Minibinder design against the hydrogenase maturation factor HypA

A leucine near the end of the chain marks this site on Chloroflexus aurantiacus HypA, where a strand runs beside a helix bearing isoleucines and alanines. All structures and binding outcomes here come from computation, and none has been measured.

Target sequence: MHELSIAHNIVTIASDAAAEAGVDRISAVHLRIGALAGVVADALRFSFAIAAEGTPLAGAELIIEEVPVVVFCPDCNAEVTLTNPRLFRCPRCDRPCGQIVHGRELELVALETP

Starting binder, 70 residues: DDVEVLDIRATENRMLVVLRVRLSPNIHAIVWLFFRKDENGEWVLEKMYVLEYDDEGNSRLTIYFRARLQ

Co-folded model of the target and the binder:
């Protein structure tokens, strides 16, 4: 499934990075996940626990930063954060804006060792 | 005082900077900064290792990088 495929990708990338750094165990994995990434955090945690078995990531915690939706508003000439991530209107001028700057991230950004 | 450069090494396309950083009176870090040149010839930070340690022998390594997941 989508979350299981992402979980296997995390394990592969994290295992390679751990080996490169000369470590054999990872205790925490830091992710940035945009509000528009289409990923359910609880499903990802469940899938990751399965994918990580028998790897250096076994038992590691996922630490997830949720990235809000940021759009460029041409009328305000500024990046603005949407307060409702499903309503693509500028919260400052209330005009439609859908030029997405942030909110689709799906990234691995740090690994902690025990 | 709070940042000491321990080493700088570079090739045409890669650079390593090693720092010792004092985070508090009792907590220090060794930081490895790995840079590469991008397609525009600009140095970008590719990854960073941070080894935090204290006076009591405790330490923790954190590996920082950025990888897009599929």
């Amino acid at each position: 499934m989508h979350e299981l495929s992402i979980a296997h990708n995390i394990v592969t990338i994290a295992s390679d990075a751990a080996a490169e750094a000369g470590v054999d165990r990872i205790s925490a994995v830091h992710l940035r996940i945009g509000a528009l990434a289409g990923v359910v955090a609880d499903a990802l945690r469940f899938s990751f626990a399965i994918a990580a078995e028998g790897t250096p990531l076994a038992g590691a915690e996922l630490i997830i930063e949720e990235v809000p939706v940021v759009v460029f508003c041409p009328d305000c000439n500024a990046e603005v954060t949407l307060t409702n991530p499903r309503l693509f209107r500028c919260p400052r001028c209330d005009r439609p804006c859908g030029q997405i700057v942030h909110g689709r991230e799906l990234e691995l950004v740090a690994l902690e060792t025990p | 005082d709070d940042v000491e450069v321990l080493d700088i090494r570079a090739t045409e396309n890669r650079m390593l900077v090693v720092l010792r950083v004092r985070l508090s009176p009792n907590i220090h870090a060794i930081v490895w900064l790995f840079f590469r040149k991008d397609e525009n010839g600009e140095w970008v930070l590719e990854k960073m290792y941070v080894l935090e340690y204290d006076d009591e022998g405790n330490s923790r390594l954190t590996i920082y990088f950025r990888a897009r997941l599929q």

The binder's fifth strand and tail pair with the target through backbone hydrogen bonds, from binder L61, I63, F65, A67 and L69 to target T113, L111, V109, L108 and L106, respectively. Each design is made from the best so far, called the reference, and compared with it. The starting binder is the first reference.

Design 1 is R60Y+F65G+R66N. Binder R60 and R66 form salt bridges with target E112 and E107, while F65 rests against target I13, A17, L108 and L111. Set against the reference, this variant is predicted to be a far weaker binder. No reliable bound arrangement emerges. Losing two charge pairs and a large hydrophobic group together is a plausible cause.

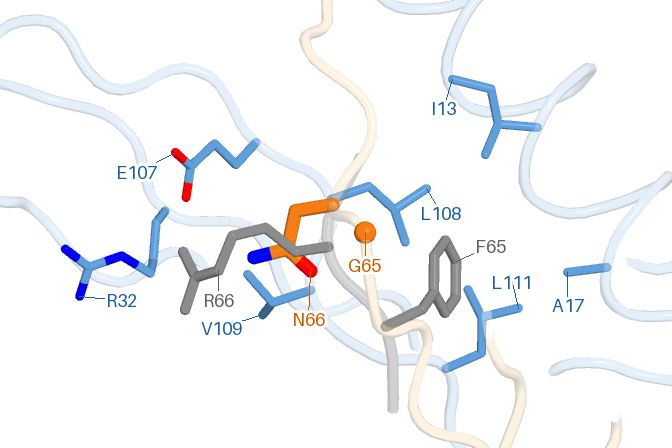
R66N and F65G beside target I13, A17, R32, E107, L108, V109 and L111, with old side chains gray, new ones orange and target residues blue. These views use one predicted model apiece and draw its polar contacts as dashes; a bond that most other predictions lack is treated as absent in the text.

Design 2 is K47Q+E56Q+F65M. Binder K47 pairs with target E20, E56 has no lasting contact, and F65 spans the target's helix and strand. Predicted binding improves, and this becomes the reference. Q47 only grazes target A17 and E20, while M65 keeps the backbone bond and lies against target L108, V109 and L111. Flexible methionine may fit the strand well, but no single edit can be credited.

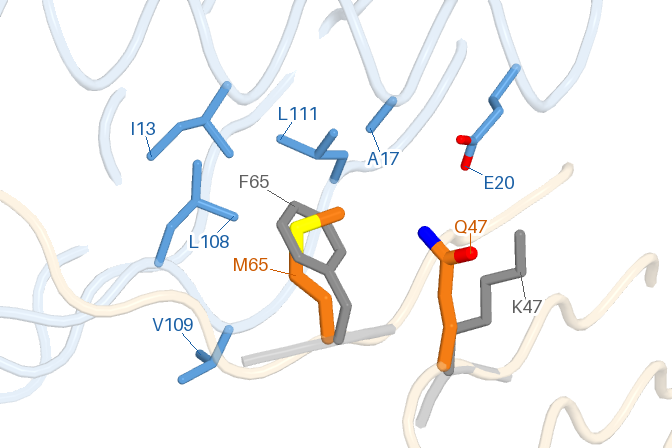
F65M and K47Q with target I13, A17, E20, L108, V109 and L111.

Design 3 is L61Y+T62I+Q70D. Binder L61 sits on target T113, while T62 and Q70 make only glancing contacts. Computed affinity turns out far lower. Y61 keeps its backbone bonds and adds target V23, and I62 and D70 remain marginal, so the contacts do not explain the drop.

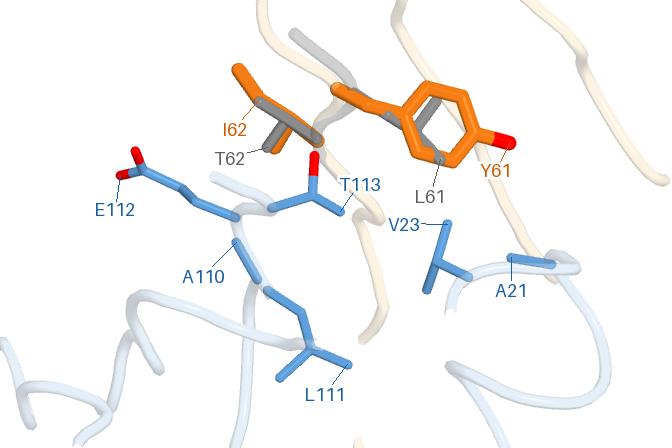
L61Y and T62I with target A21, V23 and A110 through T113.

Design 4 is L69I, in the tail, where the leucine touches target I6, I10, L106 and E107. The modelled complex binds about as tightly as the reference, and the edit is not kept. I69 holds the same partners and adds a backbone hydrogen bond to target N9, while nearby contacts come and go. Either aliphatic side chain seems to suit this largely hydrophobic patch.

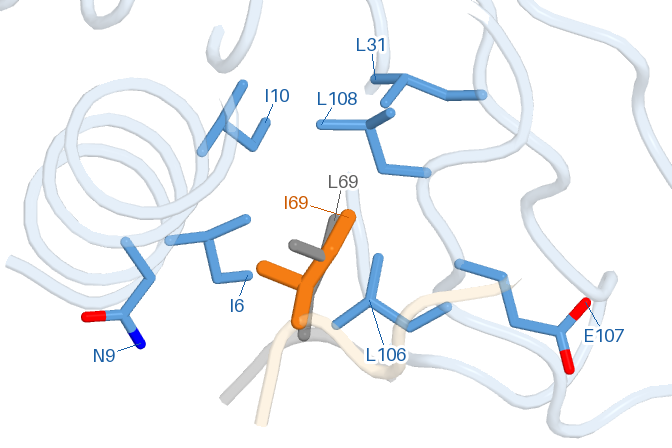
L69I with target I6, N9, I10, L31 and L106 through L108.

Design 5 is R66K. The arginine forms a salt bridge with target E107 but lies near the like-charged target R32. The edit appears inconsequential for predicted binding, so R66 stays. K66 still touches E107, with neither the salt bridge nor the approach to R32. The lost attraction and the relieved repulsion may cancel.

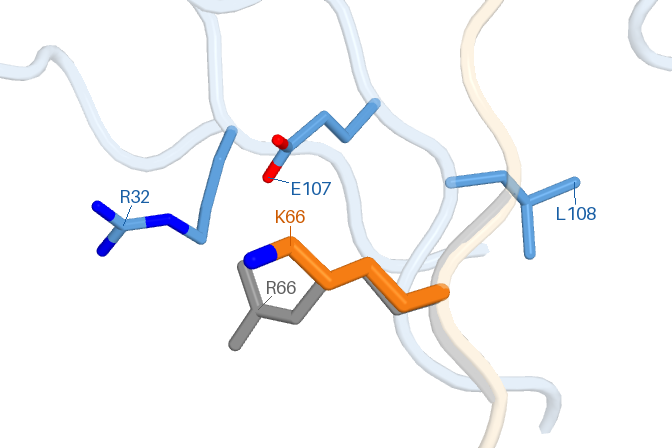
R66K with target R32, E107 and L108.

Design 6 is Q47Y+T62L+I63Y+Y64I. Binder Q47 and T62 only brush the target, I63 nestles against target A21 and L111, and Y64 covers target A110. Swap these in and the binder ends up far weaker in the prediction. It has no dependable placement, so new contacts cannot be read. Changing three consecutive side chains may disturb the strand pairing.

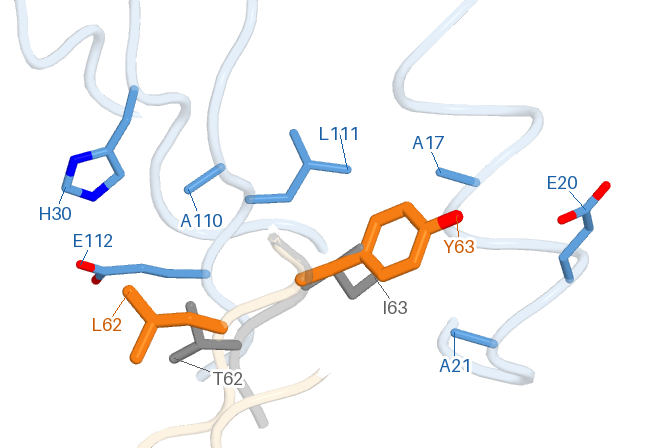
I63Y and T62L with target A17, E20, A21, H30 and A110 through E112.

Design 7 is Y49W, on the binder's fourth strand, where the tyrosine touches target A21. Compared with the reference, the variant is predicted to be a slightly stronger binder, and it becomes the new reference. W49 covers target E20 as well as A21. The larger ring probably buries a little more of the helix surface.

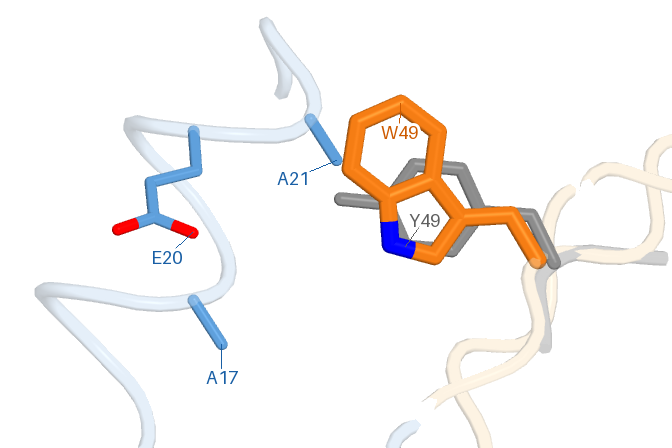
Y49W with target A17, E20 and A21.

Design 8 is W49K+M65I+L69Y+Q70L. Binder W49 lies on target E20 and A21, M65 on L108 and L111, L69 in the patch around I6 and I10, and Q70 on L106. Predicted binding deteriorates sharply. K49 loses target E20, I65 loses L111, and Y69 gives up its packing and its backbone bond to L106, with L70 moving into part of that space. Binder I63 also stops packing against L111. The damage seems spread across several hydrophobic contacts.

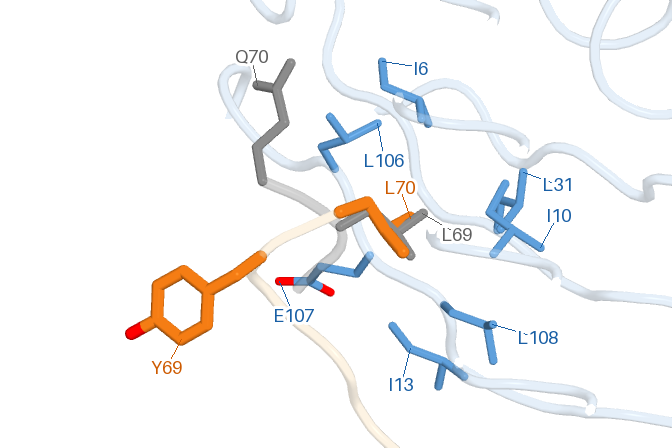
Q70L and L69Y with target I6, I10, I13, L31 and L106 through L108.

Design 9 is I63L, replacing the fifth-strand isoleucine that meets target A21 and L111. Modelled affinity turns out lower. L63 keeps both partners and the backbone bond and also reaches target A17, so no lost contact accounts for the result. Isoleucine branches next to the backbone, which favors strand geometry and may fit this space better.

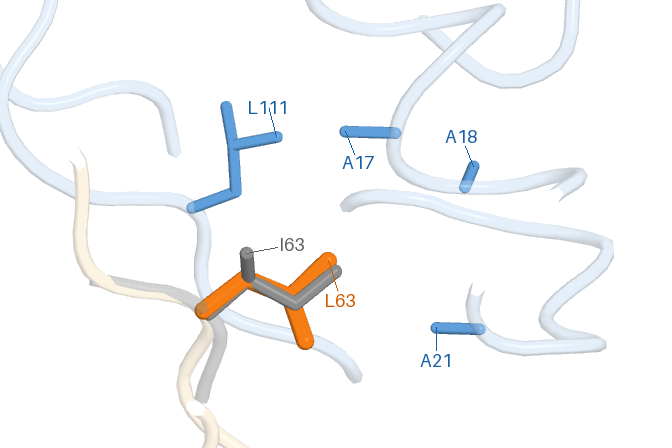
I63L with target A17, A18, A21 and L111.

Design 10 is Q47R+W49Y+S59A. Binder Q47 and S59 have no stable contacts in the reference, and W49 covers target E20 and A21. The complex is predicted to bind about as tightly as the reference, which stays. R47 forms a salt bridge with E20, while Y49 touches only A21. The new charge pair may offset the smaller ring.

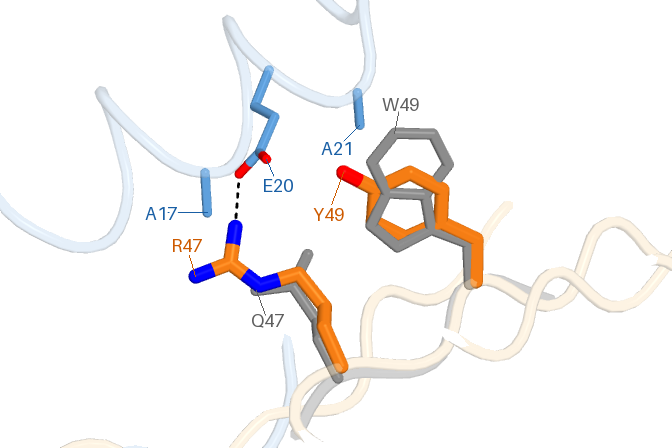
W49Y and Q47R with target A17, E20 and A21.

Design 11 is I63W, again at the residue facing target A21 and L111. The edit appears detrimental to predicted binding. W63 keeps those partners, adds target A17, V23, I26, E112 and T113, and hydrogen bonds to the backbone of A17. In the binder's tail, A67 leaves target I13 and Q70 leaves target L106. Accommodating the bulky ring may cost more than its extra contacts return.

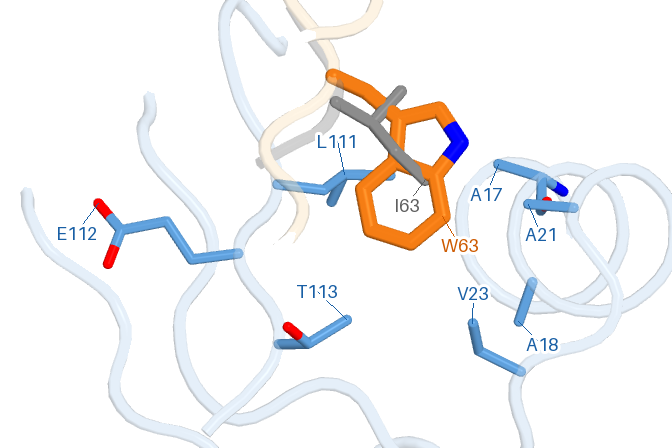
I63W with target A17, A18, A21, V23 and L111 through T113.

Design 12 is I63S+R66K+A67R+Q70T. Binder I63 contacts target A21 and L111, R66 pairs with E107, A67 touches I13, and Q70 touches L106. With these swapped in, the binder is expected to end up much weaker. S63 retains only its backbone bond and K66 lacks the salt bridge, while R67 and T70 keep their predecessors' partners. Since R66K alone changes little, lost hydrophobic packing at 63 is a likely contributor, though it is not isolated.

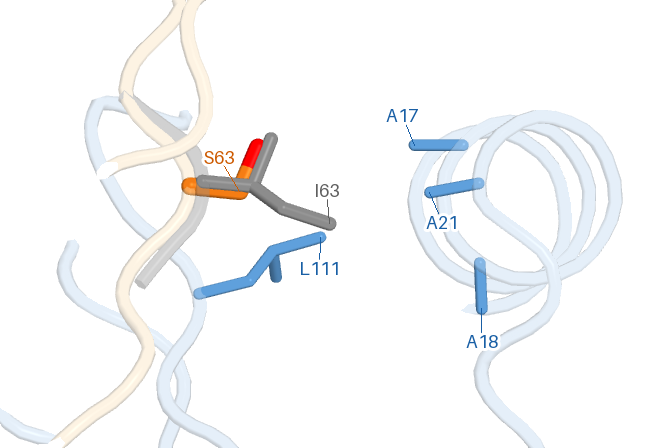
I63S with target A17, A18, A21 and L111.

Design 13 is I63Y alone, in place of the isoleucine against target A21 and L111. Set against the reference, it is a far weaker binder in the model. Y63 keeps the backbone bond but packs only against target A17. Binder W49 also loses target E20, and R66 loses its salt bridge. The ring probably fits poorly here, which could also help explain design 6.

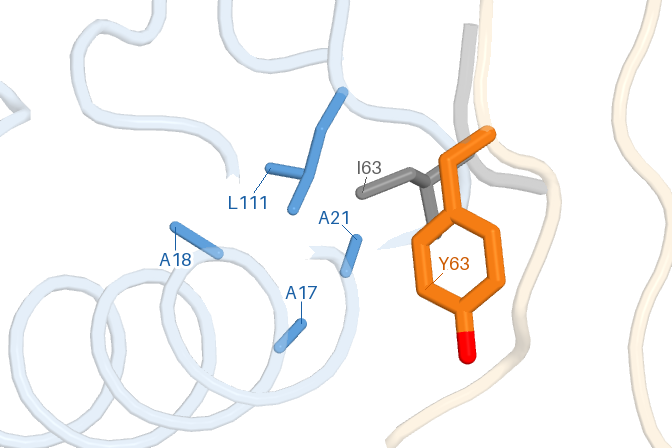
I63Y with target A17, A18, A21 and L111.

Design 14 is D1Q+Q47K+R60K+L69I. Binder D1 and Q47 have no lasting contacts, R60 now only skims target T113, and L69 occupies the patch at target I6 and I10. Predicted binding improves slightly, and this becomes the reference. K47 and K60 form salt bridges with target E20 and E112, I69 keeps the leucine's contacts, and Q1 stays free, though binder A67 loses target I13. With L69I neutral on its own, the charge pairs are the likelier source of the gain.

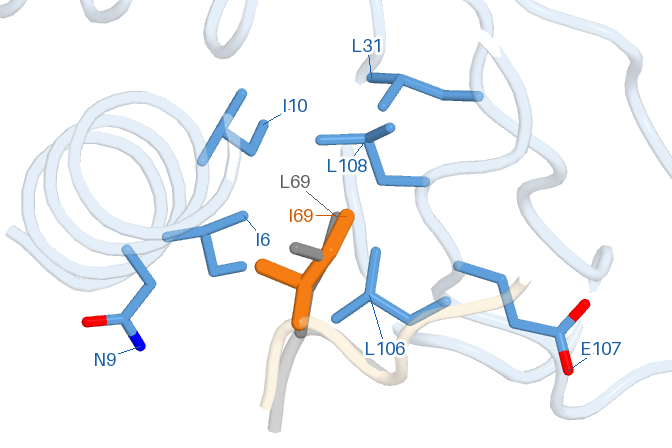
L69I with target I6, N9, I10, L31 and L106 through L108.

Design 15 is K47P+E52P+K60G. The two lysines pair with target E20 and E112, while binder E52 has no steady partner on the target. Computed affinity turns out far lower. Both salt bridges vanish, binder I63 loses target A21, and I69 loses target I6. Proline lacks the backbone hydrogen used in sheet pairing, so placing two in the fourth strand may also distort the binder's fold.

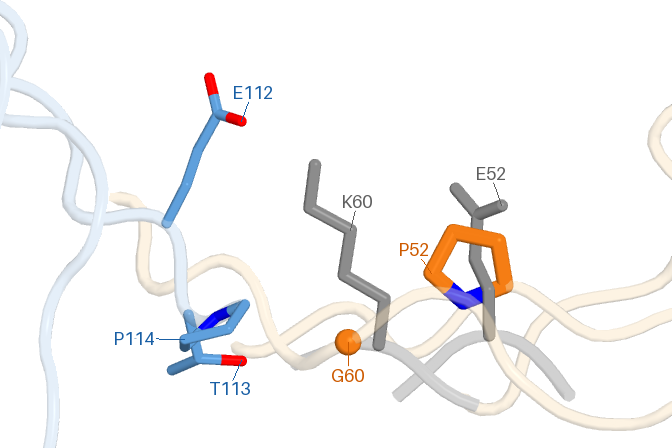
K60G and E52P with target E112, T113 and P114.

Design 16 is W49Y+K60R+I69L. Binder W49 covers target E20 and A21, K60 pairs with E112, and I69 touches I6, I10, L106 and E107. The modelled complex binds about as tightly as the reference, which is retained. Y49 loses E20, R60 keeps the salt bridge, L69 keeps the packing, and binder A67 regains target I13. These conservative exchanges seem to balance out.

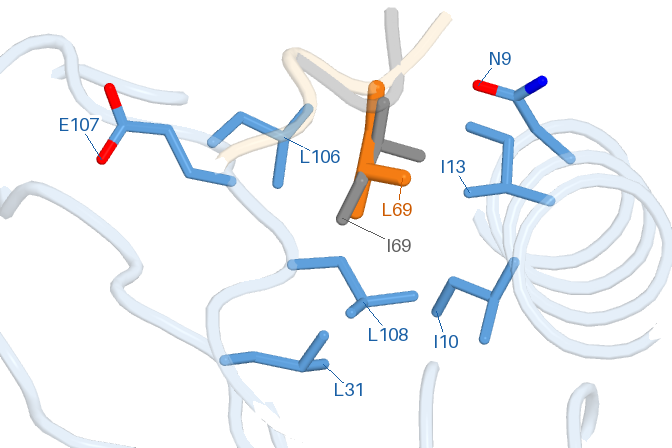
I69L with target N9, I10, I13, L31 and L106 through L108.

Design 17 is N13E+I27L+H28R+K60G. Of these binder residues, only K60 engages the target, at E112. The set appears inconsequential for predicted binding and is not carried forward. G60 loses the salt bridge, the other three remain off the interface, and binder I63 gains target A17. The bridge at 60 therefore looks dispensable, which points toward the proline edits as the main problem in design 15.

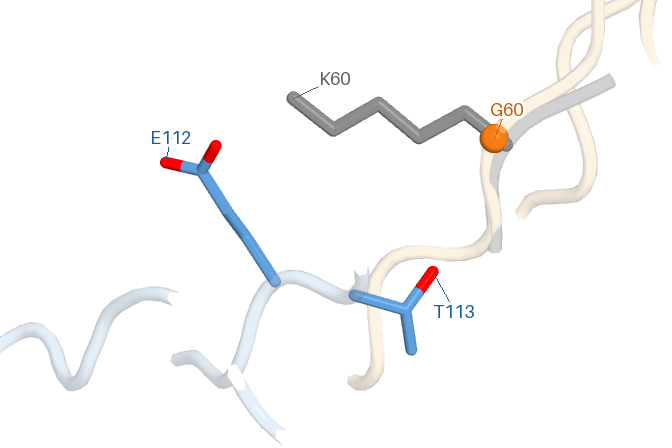
K60G with target E112 and T113.

Design 18 is L19I+V21I+M65F+I69L. Binder L19 and V21 make no stable target contact, M65 lies on target A17, L108, V109 and L111, and I69 sits by target I6 and I10. Swap these in and the binder is predicted to bind much like the reference, which stays. F65 trades packing against target V109 for I13, and L69 adds packing against N9 and L108. Phenylalanine seems workable here, a caution against crediting methionine alone for design 2.

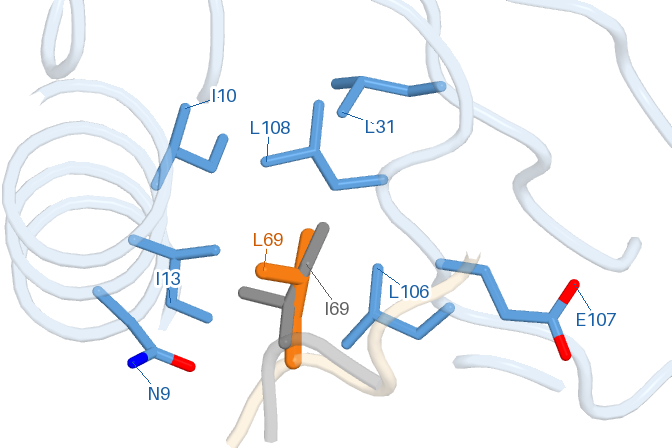
I69L with target N9, I10, I13, L31 and L106 through L108.

The best overall is design 14, which differs from the start by D1Q+Y49W+E56Q+R60K+F65M+L69I, with position 47 back at lysine. It is predicted to bind far better than the starting binder, and its interface is modelled with confidence.

Final sequence: QDVEVLDIRATENRMLVVLRVRLSPNIHAIVWLFFRKDENGEWVLEKMWVLEYDDQGNSKLTIYMRARIQ

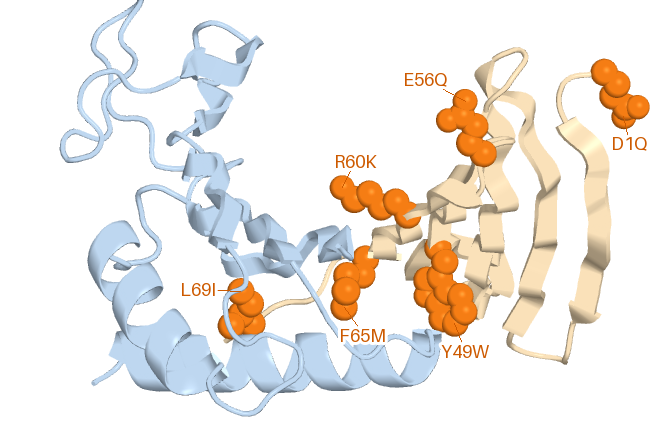
The whole final complex, with the target pale blue, the binder pale orange and side chains that differ from the start as orange spheres.

The predictions favor a binder that pairs its backbone with target L106 through T113, using positions 61, 63, 65, 67 and 69, and sets hydrophobic side chains between that strand and the helix. Binder position 63 shows the clearest preference: isoleucine against target A21 and L111 outperforms leucine, tryptophan and tyrosine, even where the replacement touches more of the target. Position 65 suits methionine or phenylalanine, and 69 suits leucine or isoleucine.

Around this core, tryptophan at binder position 49 gives a slight predicted gain on target E20 and A21. Positive side chains at binder 47, 60 and 66 complement target E20, E112 and E107, although no single salt bridge looks essential. The predictions argue against aromatic rings at 63. On the less certain evidence of combined edits, they also disfavor serine at 63, glycine or isoleucine at 65, tyrosine at 69, and prolines in the binder's fourth strand.